# A nanobody at the tyrosine face of an XRE family regulator

A tyrosine on one of the target's helices offered a binder both a broad aromatic ring and a hydroxyl, with glutamates to one side and a mostly nonpolar patch to the other. The target was an XRE family transcriptional regulator from Oceanospirillales, possibly just one domain of it, and the binder was a 126-residue nanobody.

Target sequence: MGQLDTTRRSHVYELLKENAIGPEELAYCLGKEPKVMNAMLRQGSHLHISDDLARQIEQAFSKPAYWLDGELDSHDEPGSVTQH

Starting nanobody: QVQLVESGGGLVQPGGSLRLSCAASGSIRRILLMGWYRQAPGKQRELVAHIAIVGLTEYADSVKGRFTISRDNAKNTVYLQMNSLKPEDTAVYYCNEDRVYFDDSGNRYFRAGDSWGQGTQVTVSS

Backbone model:
Amino acid sequence: MGQLDTTRRSHVYELLKENAIGPEELAYCLGKEPKVMNAMLRQGSHLHISDDLARQIEQAFSKPAYWLDGELDSHDEPGSVTQH
Amino acid sequence: QVQLVESGGGLVQPGGSLRLSCAASGSIRRILLMGWYRQAPGKQRELVAHIAIVGLTEYADSVKGRFTISRDNAKNTVYLQMNSLKPEDTAVYYCNEDRVYFDDSGNRYFRAGDSWGQGTQVTVSS
Repeated sequence: MGQLDTTRRSHVYELLKENAIGPEELAYCLGKEPKVMNAMLRQGSHLHISDDLARQIEQAFSKPAYWLDGELDSHDEPGSVTQH
Repeated sequence: QVQLVESGGGLVQPGGSLRLSCAASGSIRRILLMGWYRQAPGKQRELVAHIAIVGLTEYADSVKGRFTISRDNAKNTVYLQMNSLKPEDTAVYYCNEDRVYFDDSGNRYFRAGDSWGQGTQVTVSS
């Protein structure tokens, strides 16, 4: 329940930091309500980040689909094929 | 950092049209809010139009209905189509990355970035 939202929130904060913007500015640029975005993104929030919103954020920042969800298989890149 | 380069200006007769371009390069990040500004000799720089990444637009009253701002997000490029040009539109036109801020009461306001390019001259005369 909360793990997908926690992962999405963390990745959105990475995007915000990289682009030097805050949640309210992101909301404006996406045509969303700033206070709703603040509530979704604050640490410890229980609010869901919908699939539709996640895809919109990814597109706005030129990220591949599902980049926010942490299923980018990137966890298999370094050392994942190490034989034991 | 993002580098912004204006182009497309020129000399045109009243009633004519021009299309300005603002190309971003250097940085890979998307520009979420972009504005066109203009400055006539002896006047302060003024906002002409801005566009958000989702396509929301706002225009200065003096150009509304005559100018159209658009963007190609894949190219990080913003355009200003200027139709029905008047001598009063004569100015150097600049693009800049805009920022939007919210105060404690939730009011929003905009601010252009601190750095400006060379601009592109638009001259409307007979």

All structures and effects described here came from computation, and none was measured experimentally. Residues are numbered sequentially along each chain, without an antibody numbering scheme. Each mutant was compared with the parent sequence, meaning the best design up to that point.

At the start, the nanobody's CDR3 gathered around that tyrosine, Tyr28, and the target's Glu25. CDR1 reached toward the target's Phe61, while CDR2 lay along its Cys29, Leu30 and Gly31.

## The CDR3 rim and the CDR1 patch

F102Y, in CDR3, left predicted binding about the same. The binder's Phe102 had rested against the target's Glu24, Tyr28 and Pro34. Tyrosine gave up Tyr28, which the binder's His50 picked up, and the binder's Arg30 lost its contacts with Phe61 and Ser62. The added hydroxyl found no partner, and the parent stayed.

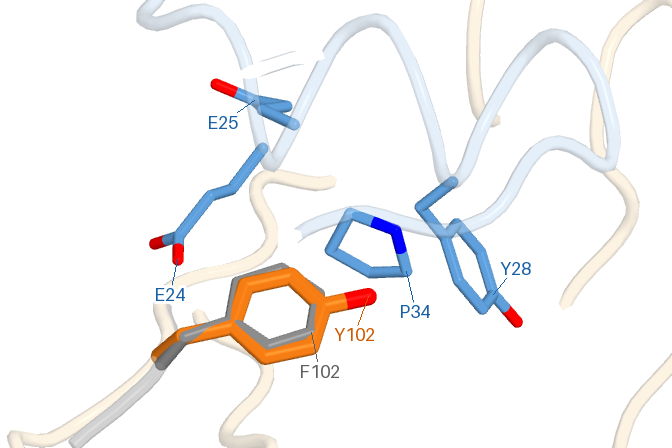
F102Y beside the target's Glu24, Glu25, Tyr28 and Pro34, with the old side chain in gray, the new one in orange and target residues in blue. In every panel, a dashed line is a polar contact in that particular model; the discussion ignores those that don't recur across predictions.

R30K, R99Y and F102I together were predicted to weaken binding, and the mutant could not be placed reliably. In the parent, CDR3's Arg99 formed a salt bridge with the target's Glu25 and a hydrogen bond to its Ala20 backbone. Tyrosine cannot supply that positive charge, though any of the mutations could have contributed.

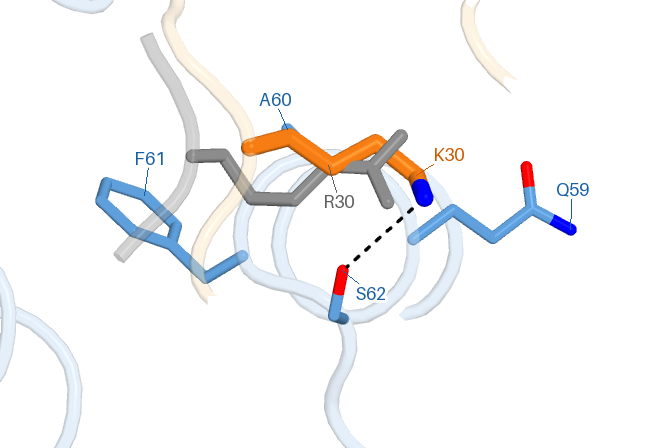
R30K near the target's Gln59, Ala60, Phe61 and Ser62.

Pairing R30L with F102K was also expected to reduce affinity, again leaving the pose uncertain. CDR1's Arg30 had lain along the target's Ala60, Phe61 and Ser62, hydrogen bonding to the serine. Leucine removed that polar side chain, while lysine put a flexible charge where a ring had met the target's Tyr28 and Pro34.

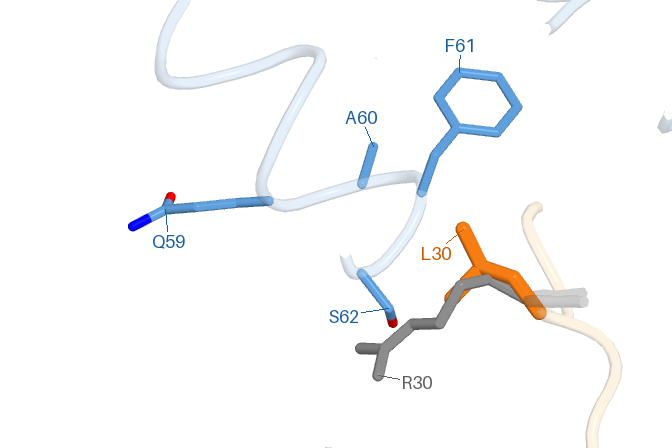
R30L beside target residues Gln59 to Ser62.

With R29K and L32Y, both in CDR1, predicted binding was much weaker and no trustworthy pose emerged. The binder's Arg29 had no consistent contact, whereas its Leu32 touched the target's Cys29 and Phe61. A hydroxyl may have been unwelcome in that nonpolar spot, but L32Y was not tested alone.

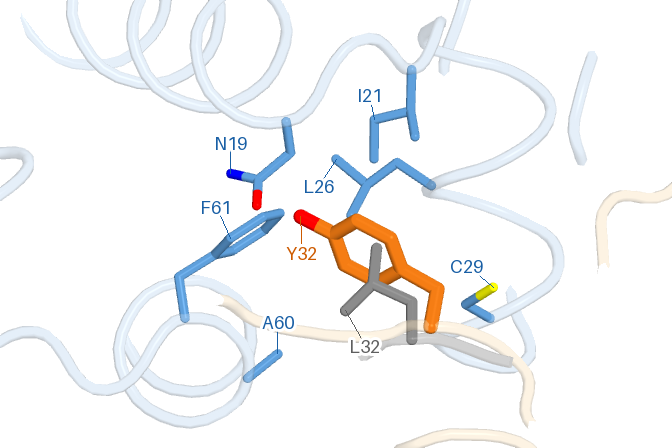
L32Y, laid onto the parent's pose, among the target's Asn19, Ile21, Leu26, Cys29, Ala60 and Phe61.

The combination of R30L, L33I and I53V made little difference to predicted affinity and was not kept. Leu30 held the target's Ser62 through a backbone hydrogen bond, Ile33 added Cys29 to its Tyr28 contact, and Val53 shifted from Ala60 to Cys29. The binder's Ile28 and Arg29 also gained contacts. Arg30 thus seemed replaceable, casting suspicion on F102K in the earlier pair.

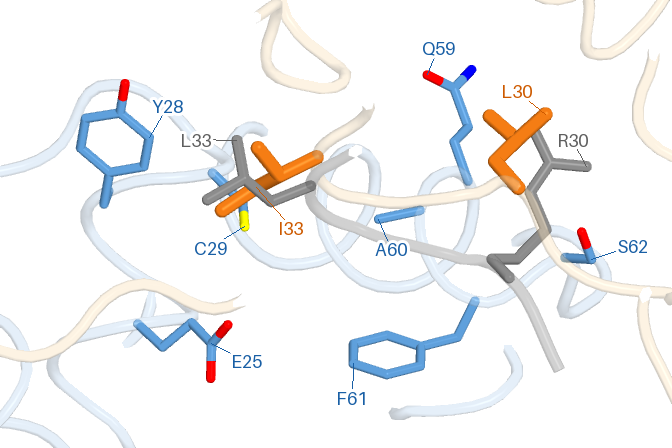
R30L and L33I with the target's Glu25, Tyr28, Cys29 and Gln59 to Ser62.

L32W with A52T was predicted to strengthen binding. Where leucine had reached only the target's Cys29 and Phe61, Trp32 also met Ile21, Leu26 and Ala60, suggesting that its large ring filled the nonpolar patch better. In CDR2, Thr52 kept alanine's contact with Cys29, touched Tyr28 and hydrogen bonded to the Cys29 backbone. The binder's Arg30 also gained a bond to the Ala60 backbone. The credit could not be divided, and both mutations entered the parent sequence.

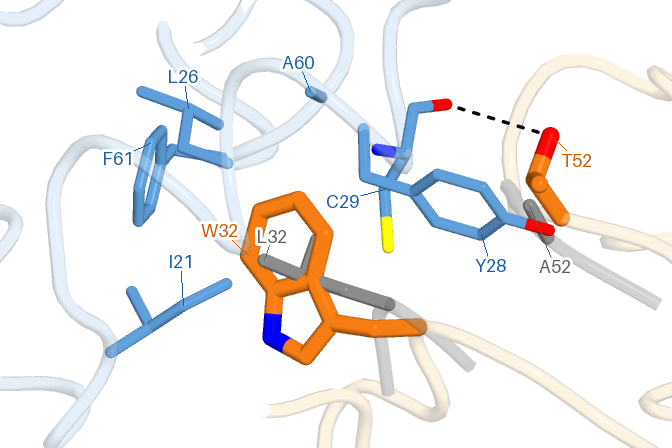
L32W and A52T against the target's Ile21, Leu26, Tyr28, Cys29, Ala60 and Phe61.

## Around the target's Tyr28

H50W, in CDR2, left predicted affinity essentially unchanged. Tryptophan hydrogen bonded to the target's Tyr28, where histidine had made no stable contact. That bond brought no evident advantage, and the parent stood.

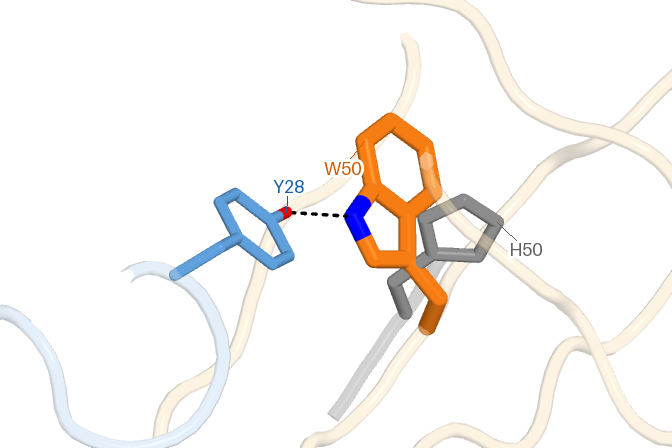
H50W next to the target's Tyr28.

Predicted affinity fell sharply with V100Q and F110L in CDR3. Gln100 still touched the target's Glu25 and Tyr28 but lacked valine's backbone hydrogen bond to Glu25, and Leu110 lost phenylalanine's hold on Tyr28. The binder's Arg99 and Phe102 shed packing contacts too, so the loop appeared to work as a unit.

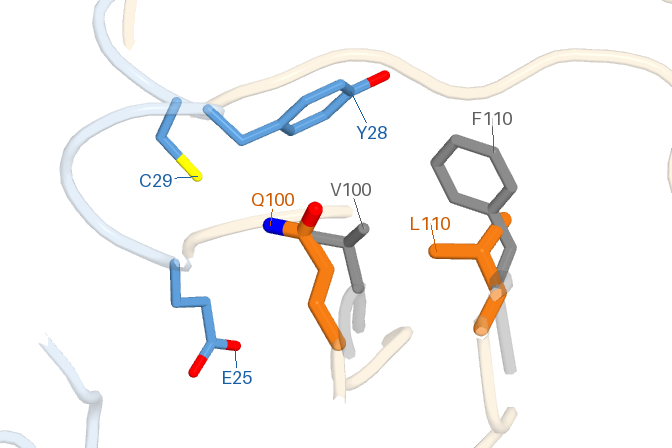
V100Q and F110L near the target's Glu25, Tyr28 and Cys29.

F102L alone was predicted to weaken binding. Leucine retained the target's Glu24 and Pro34 but missed Tyr28, and the binder's Val100 lost its backbone bond to Glu25. Since Tyr102 had missed Tyr28 without penalty, an aromatic ring here may have mattered more for holding the loop in shape.

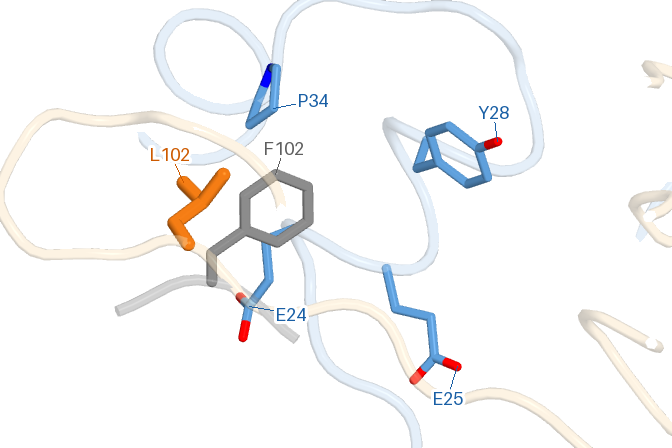
F102L with the target's Glu24, Glu25, Tyr28 and Pro34.

## The Phe61 edge, CDR2 and the CDR3 tip

R30I was expected to enhance affinity. In this parent, arginine had hydrogen bonded to the target's Ser62 and to the backbone of Ala60 and Phe61. Isoleucine kept only the packing against Phe61, so the contacts did not explain the gain. Perhaps exposed hydrogen bonds were worth little, and a compact nonpolar side chain served at least as well. R30I was carried forward.

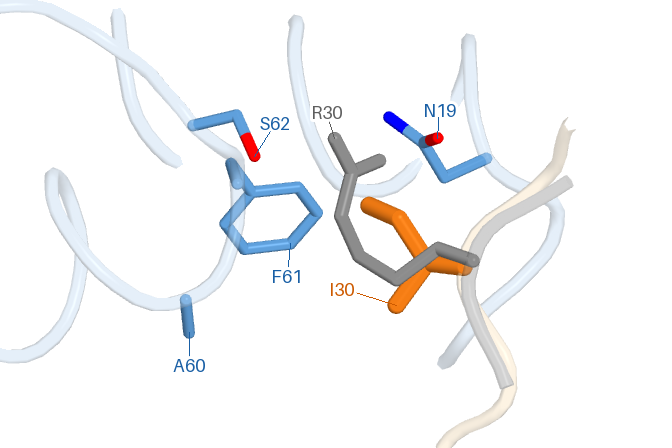
R30I near the target's Asn19, Ala60, Phe61 and Ser62.

For H50W with N107Y, predicted binding was weaker. The binder's His50 by now hydrogen bonded to the target's Tyr28, and tryptophan did the same. CDR3 position 107 had no regular contact with either side chain, leaving the decline unexplained.

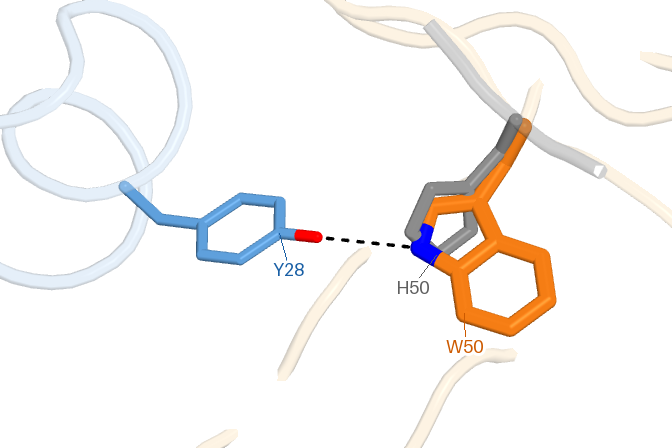
H50W and the target's Tyr28.

V54I had no appreciable effect on predicted binding and was not retained. Either side chain at this CDR2 position leaned on the target's Leu30, and the extra carbon reached nothing new.

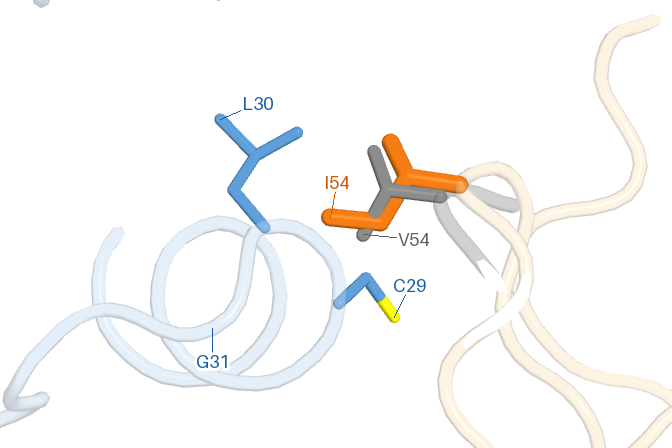
V54I alongside the target's Cys29, Leu30 and Gly31.

Predicted affinity also held level with D104S and S105D, so the parent remained. The swap moved a negative charge along the CDR3 tip, where neither position engaged the target.

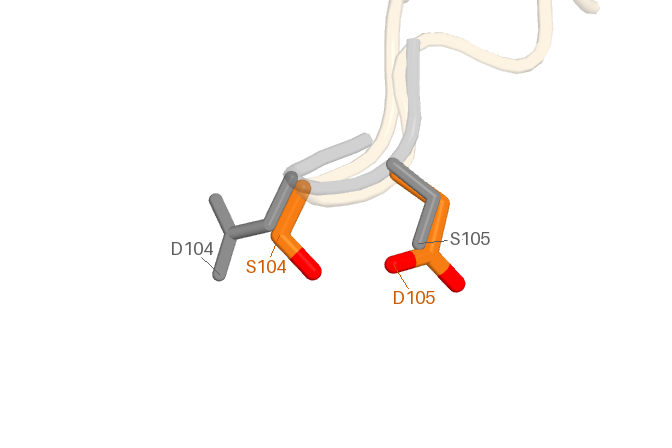
D104S and S105D, with no target residue close enough to draw.

## The nonpolar patch and the Glu25 contacts

W32Q, F102L and F110V together were predicted to weaken binding greatly, with no dependable pose. A polar amide replaced the tryptophan on the target's nonpolar patch, and smaller side chains replaced the rings on its Tyr28. F102L had already been unfavorable alone, and the other mutations plausibly deepened the loss.

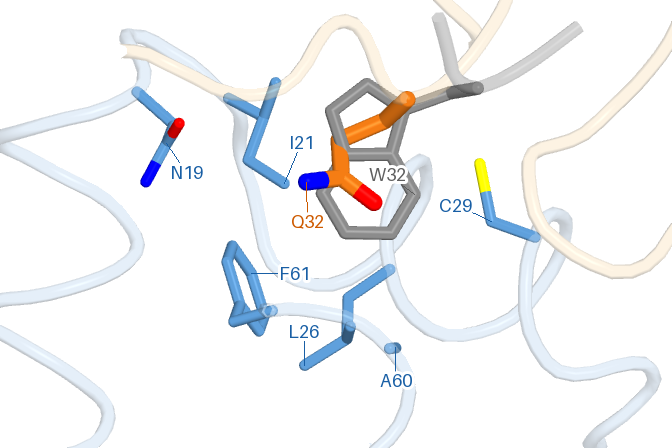
W32Q among the target's Asn19, Ile21, Leu26, Cys29, Ala60 and Phe61.

Predicted affinity dropped steeply with R99Y, V100P and F110L, and the binder's position became uncertain. Tyr99 removed the charge paired with the target's Glu25, Pro100 had no backbone NH to offer it, and Leu110 took a ring away from Tyr28. Their individual costs could not be separated.

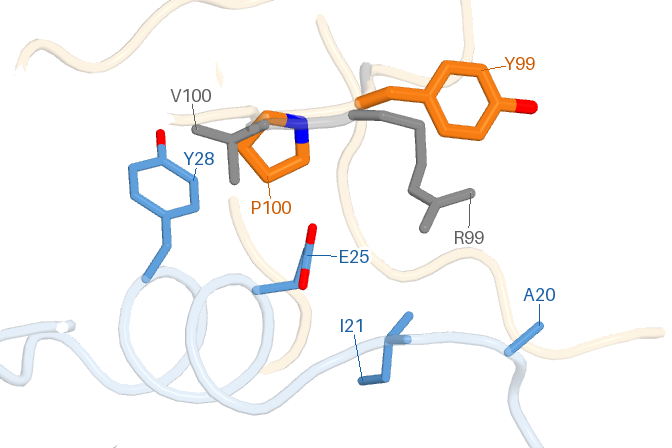
V100P and R99Y near the target's Ala20, Ile21, Glu25 and Tyr28.

## CDR2 and the flanks of CDR3

V54I with N107Y left predicted binding about where it was, and neither was adopted. Ile54 met the target's Leu30 as valine had, and Tyr107 stayed clear of the target. N107Y therefore did not seem harmful in every setting.

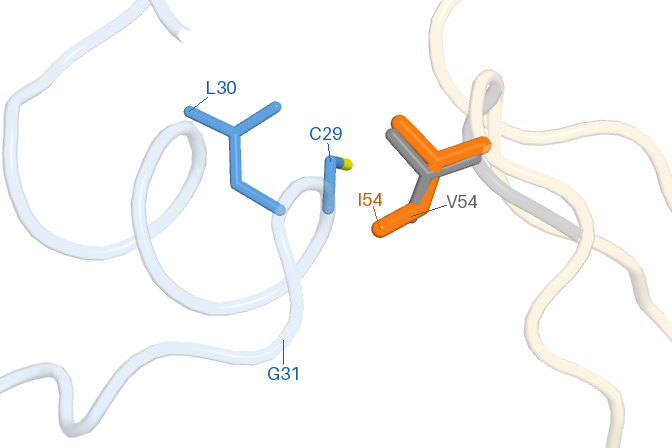
V54I near the target's Cys29, Leu30 and Gly31.

D104S alone made no real difference to predicted affinity and was set aside. Neither side chain contacted the target consistently, so this charge seemed unimportant.

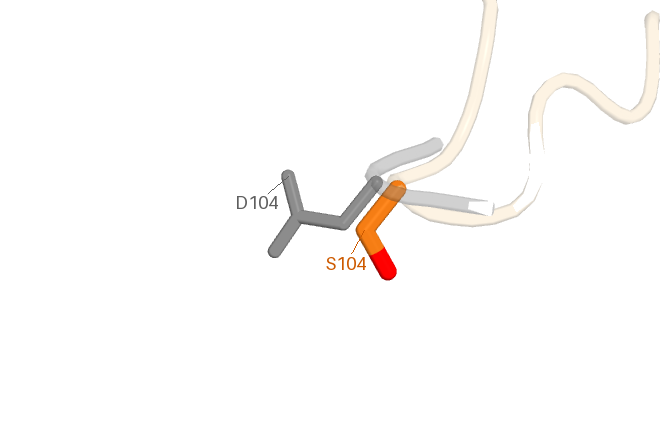
D104S, without any target residue near enough to show.

With H50W, V54I and D98P, predicted affinity rose. Trp50 kept the hydrogen bond to the target's Tyr28, Ile54 stayed on Leu30, and Pro98, like aspartate, only grazed Glu25. The binder's Leu33 gained Cys29, while its Thr52 lost Tyr28. These small shifts did not clearly explain the result. H50W and V54I had each been neutral alone, so proline may have helped by stiffening the base of CDR3, but it was never isolated. All three were kept.

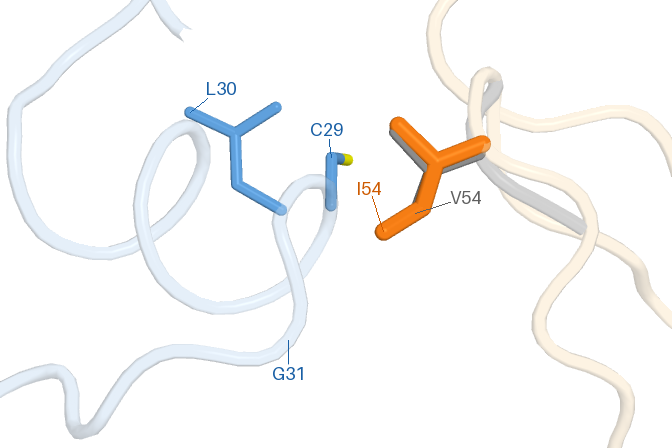
V54I with the target's Cys29, Leu30 and Gly31.

## What this target asks of a binder

That mutant was the best overall, carrying R30I, L32W, H50W, A52T, V54I and D98P. Its interface was modelled with confidence, and its predicted binding was far stronger than that of the starting nanobody.

Final nanobody: QVQLVESGGGLVQPGGSLRLSCAASGSIRIIWLMGWYRQAPGKQRELVAWITIIGLTEYADSVKGRFTISRDNAKNTVYLQMNSLKPEDTAVYYCNEPRVYFDDSGNRYFRAGDSWGQGTQVTVSS

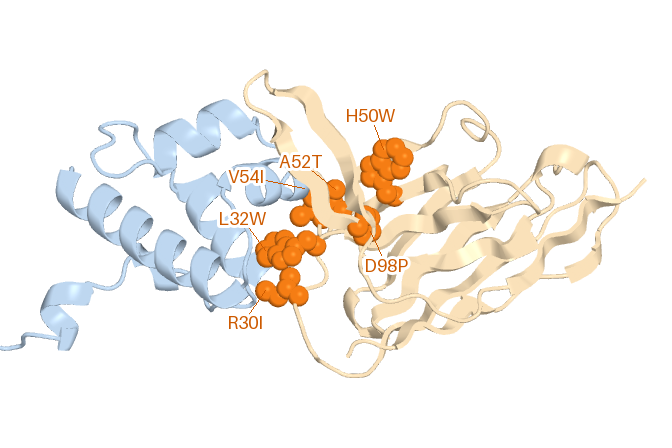
The final complex, with the target in pale blue, the binder in pale orange and side chains that differ from the start as orange spheres.

The predictions favored surrounding the target's Tyr28. The binder's Leu33, Val100, Phe102, Arg108 and Phe110 packed against it, while Trp50 and Glu58 supplied hydrogen bonds. The target's Glu25 was best served by keeping the binder's Arg99 salt bridge and Val100 backbone bond.

On the nonpolar side, the predictions favored tryptophan at binder position 32, isoleucine at 30 against the target's Phe61, and threonine at 52 bonding to the Cys29 backbone. Valine or isoleucine suited position 54, and the CDR3 tip tolerated changes at 104 and 105.

The predictions argued against a nonaromatic residue at binder position 102. Mutants with tyrosine or glutamine at 32, a smaller side chain at 110, or replacements for Arg99 or Val100 also fared poorly, although those changes always came with others.